# Mutational analysis of a nanobody interface

The target is a gamma-butyrobetaine hydroxylase-like N-terminal domain-containing protein from Burkholderiaceae.

Target sequence: MNAPEHVTIHAATERLSLTWRDGQTQWIDNATLRERCPCSTCRRLTHSGKAARIEPHLAIVDMQPMGYGVQIAFSDGHAQGIYPWDYLAGIA

Starting nanobody, numbered sequentially rather than by an antibody scheme: QVQLVESGGGLVQPGGSLRLSCAASGRFSDGDSINWVRQPPGKGLEWVSGISTSNDRTTYADSVEGRFTIIRDNDKKMVYLQMTSLKTEDTAVYYCAKGRYVRYIIILEYEGQGTQVTVSS

The two are predicted to dock like this:
């Protein structure tokens, strides 16, 4: 329901943009997406006070939408994160 | 790995025409498309047009339908955007992007710097 119309990977600037169906475009750095990964492993690290080191020049290598959100795979090999659309919309 | 490099932008008057070029290299998978997206000054990205690499089906945003034509030349590994009846609202940086349509979402990826189109009297 709240899915964007299109999602664009900006490889040269290492960012993702989401064009929402109301026409607004939201920009999120790849590093921010990785830092905010909501998978259970990343949530456990955050809960225990351990921050994951984010590789320089992190790239998105795949995206798989699934009704309520999108699975994002990164160049560091991490692909466990499924990002609900409402969750993405709340990333400032 | 697919690489797309756009060119052909310029300054034109309203009502004029311009053809953008996209040099496409690498291998496409079934379900891939080549797309034009644009960013007008001070605005977000706007999808313009796409062409499927498997069957050459074309799609257009409502705002450009009837004025723009996307053309693919497989032999030359080129995709073009023929723009006619240009309006000042078409002023933007234009990007050529690989696309994949999944669950009513277009997933786009581009690496180029874009090509500037300016429509001004």
């Amino acid at each position: 329901m709240n899915a964007p119309e299109h999602v664009t990977i900006h490889a040269a600037t290492e960012r993702l943009s989401l064009t929402w169906r109301d026409g607004q475009t939201q920009w999120i750095d790849n590093a921010t997406l990785r830092e905010r990964c909501p998978c259970s492993t990343c949530r456990r690290l955050t809960h225990s006070g351990k921050a994951a080191r984010i590789e320089p020049h992190l790239a998105i290598v795949d995206m798989q939408p699934m009704g309520y959100g999108v699975q994002i795979a990164f160049s560091d090999g991490h692909a466990q994160g499924i990002y609900p659309w409402d969750y993405l919309a709340g990333i400032a | 790995q697919v690489q797309l490099v756009e060119s052909g932008g310029g300054l034109v008057q309203p009502g004029g025409s311009l053809r953008l070029s996209c040099a496409a290299s690498g291998r496409f998978s079934d379900g891939d498309s080549i797309n034009w997206v644009r960013q007008p000054p001070g605005k977000g990205l706007e999808w313009v047009s796409g062409i499927s690499t498997s069957n050459d089906r074309t799609t257009y945003a409502d705002s450009v339908e009837g004025r723009f034509t996307i053309i693919r030349d497989n032999d030359k590994k080129m995709v073009y955007l023929q723009m006619t009846s240009l309006k000042t609202e078409d002023t933007a940086v234009y990007y050529c992007a690989k696309g994949r349509y999944v669950r009513y979402i277009i997933i786009l990826e581009y690496e180029g710097q874009g090509t500037q189109v300016t429509v001004s009297s």

All structures and binding outcomes described here are computed predictions, not measurements.

## Trial 1. Y104Q and I106L

The predicted outcome of Y104Q with I106L is improved engagement of the target. Binder Y104 makes a backbone hydrogen bond to target R21, whereas the smaller glutamine only grazes target E5. Leucine at 106, like isoleucine, pairs its backbone with target E5 and V7 and rests against H6, along a target strand. Binder I107 and L108 lose contact with target M63 and H6, respectively, so the contacts do not explain the gain. Both mutations enter the running best.

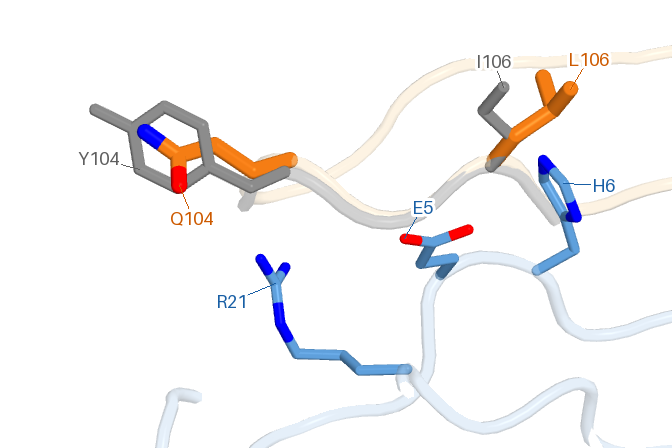
I106L and Y104Q near target E5, H6 and R21, with old side chains in gray, new ones in orange and target residues in blue. These views use one predicted model apiece and draw its polar contacts as dashes; the text counts only contacts that most of the models share.

## Trial 2. E109R

In a word, the prediction for E109R is better. Both glutamate and arginine lie against target I9, but arginine adds a hydrogen bond to the backbone of target I60. Its long side chain can donate to a carbonyl oxygen, which a carboxylate cannot, and this probably underlies the gain. E109R is carried forward.

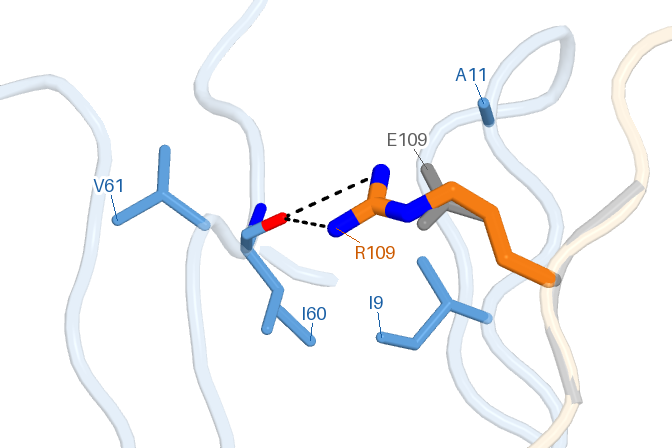
E109R beside target I9, A11, I60 and V61.

## Trial 3. Q104G

Consider next Q104G, which leaves predicted binding about the same. In the model of the running best, Q104 makes a backbone hydrogen bond to target R21, while glycine only brushes that residue. Neither the bond nor the glutamine side chain appears to contribute much. The running best keeps Q104.

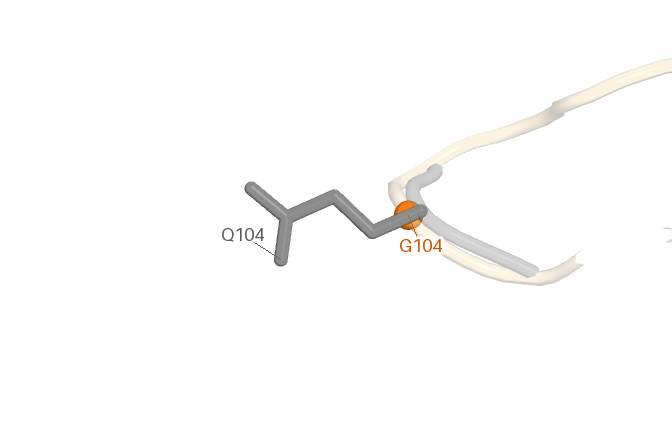
Q104G, with no target residue near enough to be drawn.

## Trial 4. R100Y and L106N

Under evaluation are R100Y and L106N, which give a looser predicted binder than the running best. Binder R100 forms a salt bridge with target D62 and a hydrogen bond to the M63 backbone, whereas the uncharged tyrosine finds no stable partner. N106 preserves leucine's strand pairing and its contact with target H6. Losing the arginine is thus the likelier cause, although neither mutation is tested alone. Both are discarded.

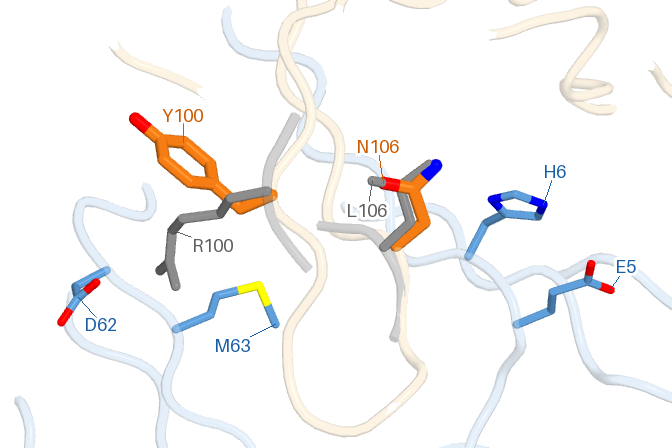
L106N and R100Y with target E5, H6, D62 and M63.

## Trial 5. R109D

Should the binder carry R109D, its affinity is expected to fall. Aspartate still touches target I9 but lacks arginine's hydrogen bond to the I60 backbone. Like the original glutamate, it is acidic and offers no side-chain donor, which supports the view that this site prefers a long, positively charged donor. R109 stays.

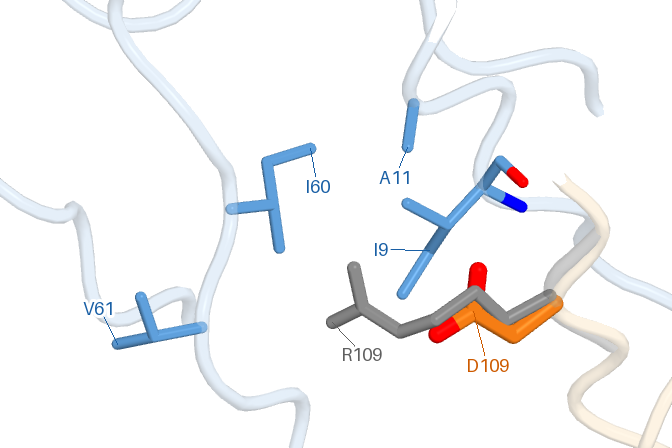
R109D beside target I9, A11, I60 and V61.

## Trial 6. I105H and L106Y

The outcome of I105H with L106Y is a large loss in predicted engagement. In the running best, I105 sits against a nonpolar patch of target A3, P65 and W85, while L106 pairs with the target strand. The variant cannot be placed reliably, so its contacts are unknown. Polar histidine may suit that patch poorly, but the bulky tyrosine could also contribute. Neither is kept.

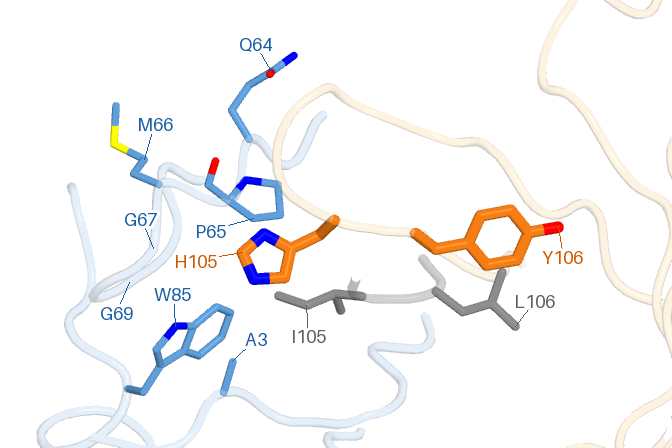
I105H and L106Y laid onto the earlier design's pose, with target residues including A3, P65, M66 and W85.

## Trial 7. R103N

Summed up in a word, the computed effect of R103N is neutral. Asparagine retains arginine's hydrogen bond to the backbone of target P65 but gives up its packing against P65 and M66. Binder L106 also loses its backbone bond with target E5. These contacts appear dispensable in this setting, and the running best is unchanged.

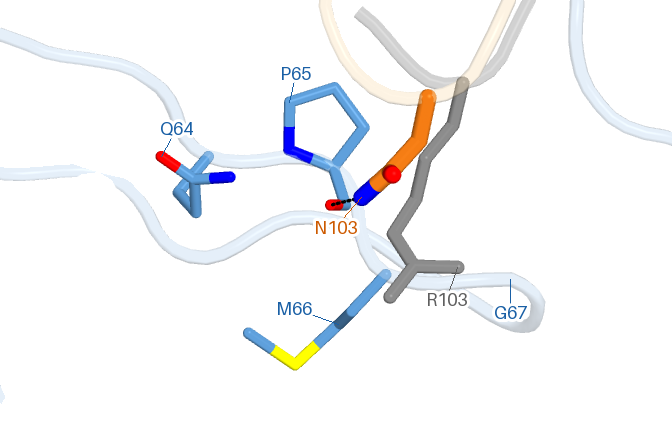
R103N near target Q64, P65, M66 and G67.

## Trial 8. R103K and L106S

We turn to R103K with L106S, a pair predicted to hurt binding. Lysine still lies against target P65 and M66 but loses the hydrogen bond to the P65 backbone. Serine keeps leucine's backbone pairing and contact with target H6, though it offers less nonpolar surface. Either difference could matter, and the trial cannot separate them. Neither mutation is adopted.

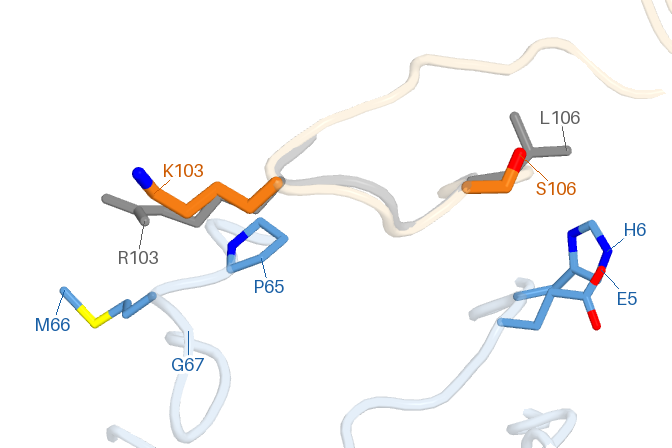
L106S and R103K with target E5, H6, P65, M66 and G67.

## Trial 9. Q104G and R109D

Here Q104G and R109D are evaluated together, and the modelled binder is looser than the running best. G104 loses the bond to target R21, while D109 loses that to I60 and only skims I9 and A11. Binder R103 also parts from target M66, and L106 loses its bond with E5. Since Q104G alone is neutral and R109D alone is harmful, aspartate is the probable cause. The running best stands.

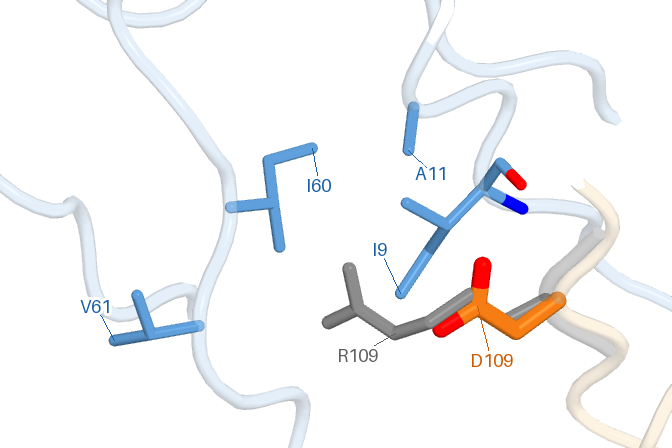
R109D in the variant also carrying Q104G, near target I9, A11, I60 and V61.

## Trial 10. S33T and R109D

Should the binder carry S33T and R109D, its predicted affinity falls sharply. D109 again touches target I9 without bonding to I60. Binder position 33 makes no consistent target contact as either serine or threonine, so the contacts do not explain why the loss exceeds that of R109D alone. Both mutations are dropped.

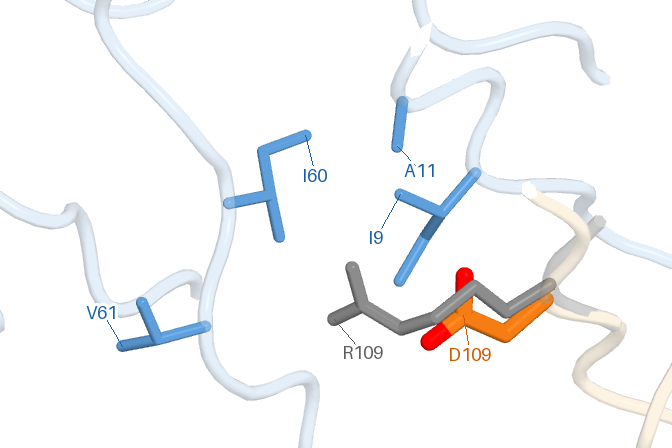
R109D in the variant also carrying S33T, near target I9, A11, I60 and V61.

## Trial 11. I107P and Y110W

The result of I107P with Y110W is a severe loss of predicted binding. Beforehand, binder I107 contacts target P65, while Y110 lies over T8 and H10, hydrogen bonds to H10 and pairs its backbone with I9 and A11. No dependable bound arrangement emerges for the variant. Proline may distort the pairing strand, or tryptophan may be too large for its site. Neither is retained.

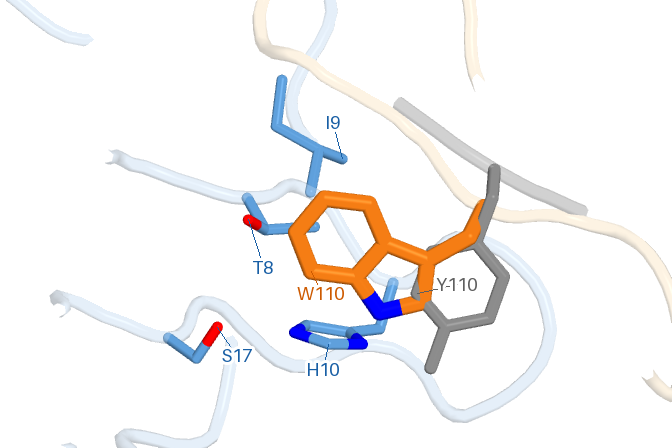
Y110W laid onto the earlier design's pose, with target T8, I9, H10 and S17.

## Trial 12. I105P and L106I

Put briefly, the prediction for I105P with L106I is far worse. The variant's placement is too uncertain to assign contacts. Isoleucine at 106 supports strand pairing in the starting design, so suspicion falls mainly on proline. It replaces the side chain facing target A3, P65 and W85 and constrains the backbone beside the paired segment. The running best is unchanged.

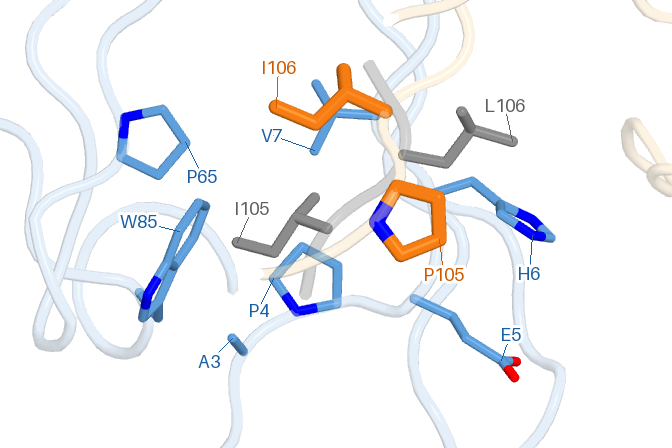
I105P and L106I laid onto the earlier design's pose, with target A3 through V7, P65 and W85.

## Trial 13. R100W and V102I

Consider now R100W with V102I, which greatly weakens predicted binding. Isoleucine at 102 meets target P65 as valine does, but tryptophan at 100 forfeits the salt bridge to D62 and the bond to M63 without a lasting replacement. Together with trial 4, this suggests that an aromatic ring cannot stand in for arginine's charge and donors, though each trial includes a second mutation. The pair is discarded.

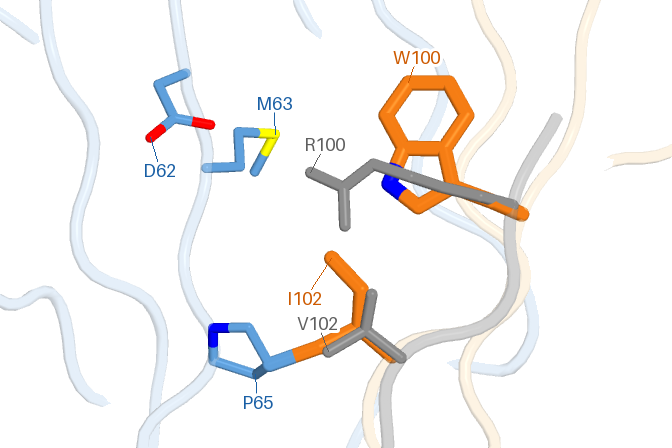
V102I and R100W near target D62, M63 and P65.

## Trial 14. L108H and Y110T

The pair under evaluation is L108H with Y110T, and the resulting binder is predicted to be much looser than the running best. H108 keeps leucine's contacts with target H6 and T8 and its backbone pairing with V7 and I9, and adds a hydrogen bond to T8. T110 keeps its backbone pairing but loses tyrosine's contacts with T8 and H10. Reduced nonpolar cover over this strand may outweigh the new bond. Neither mutation is kept.

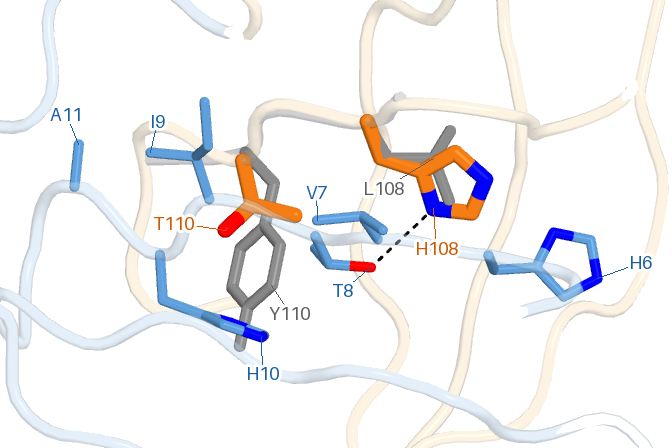
L108H and Y110T along target H6 through A11.

## Trial 15. I105V and Y110V

Should the binder carry I105V and Y110V, its affinity is expected to rise substantially. V105 retains contact with target P65 but not A3 or W85. V110 keeps the T8 contact and the pairing with I9 and A11, while releasing H10. Elsewhere, binder L45 gains a backbone hydrogen bond to target T19, and R103 loses its bond to P65.

Valine favors extended backbones, so the pair may seat the strand better. The contacts alone do not account for so large a gain, and neither mutation can be credited separately. Both enter the running best.

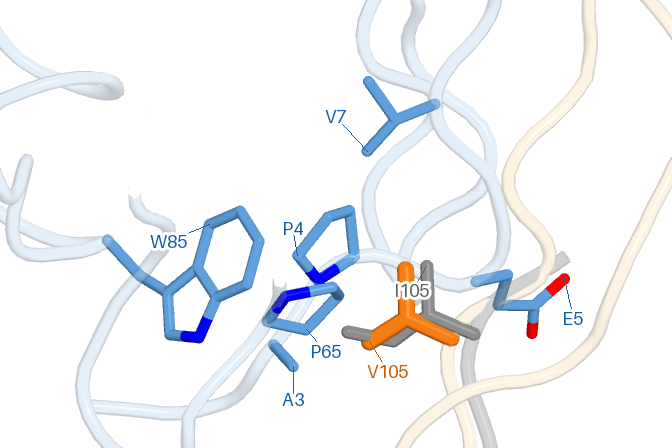
I105V among target A3, P4, E5, V7, P65 and W85.

## Trial 16. L108Y

The outcome of L108Y for predicted engagement is a large loss. Tyrosine preserves leucine's contacts with target H6 and T8 and its pairing with V7 and I9, but binder L45 loses its bond to target T19. The larger ring may shift how the nanobody sits against the target. L108 stays.

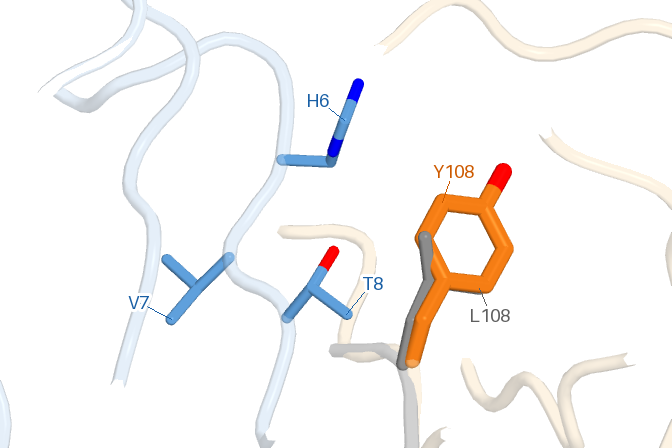
L108Y against target H6, V7 and T8.

## The resulting design and the target's preferences

The best design overall carries Y104Q, I105V, I106L, E109R and Y110V. It has a confidently modelled interface and is predicted to bind far better than the starting nanobody.

Final sequence: QVQLVESGGGLVQPGGSLRLSCAASGRFSDGDSINWVRQPPGKGLEWVSGISTSNDRTTYADSVEGRFTIIRDNDKKMVYLQMTSLKTEDTAVYYCAKGRYVRQVLILRVEGQGTQVTVSS

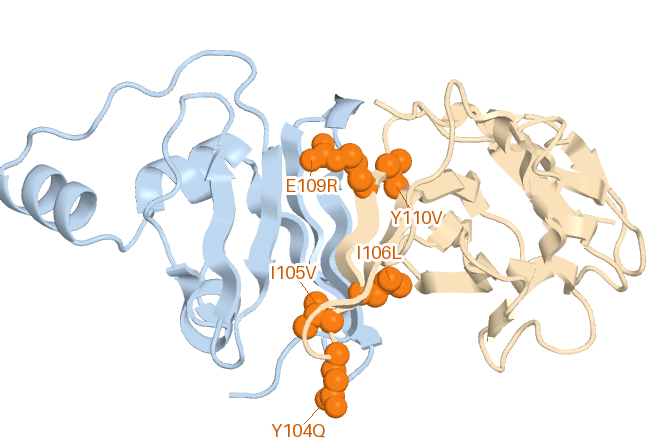
The whole final complex, with the target in pale blue, the binder in pale orange and side chains that differ from the start as orange spheres.

The predictions favor a binder strand whose positions 106, 108 and 110 pair backbone to backbone with target E5, V7, I9 and A11. The best combination tested is aliphatic, with leucine at 106 and 108 and valine at 110, the last introduced together with valine at 105. Binder V102, V105 and I107 supply nonpolar contact with target P65, and L45 adds backbone bonds to target T19 and T25.

Arginine is favored at 100, where it meets target D62 and M63, and at 109, where it reaches the I60 backbone. Positions 103 and 104 are more permissive, accepting asparagine and glycine, respectively.

The predictions argue most directly against acidic residues at 109 and tyrosine at 108. Paired mutations also suggest avoiding aromatics at 100, proline at 105 or 107, and polar replacements at 105, 106 or 108.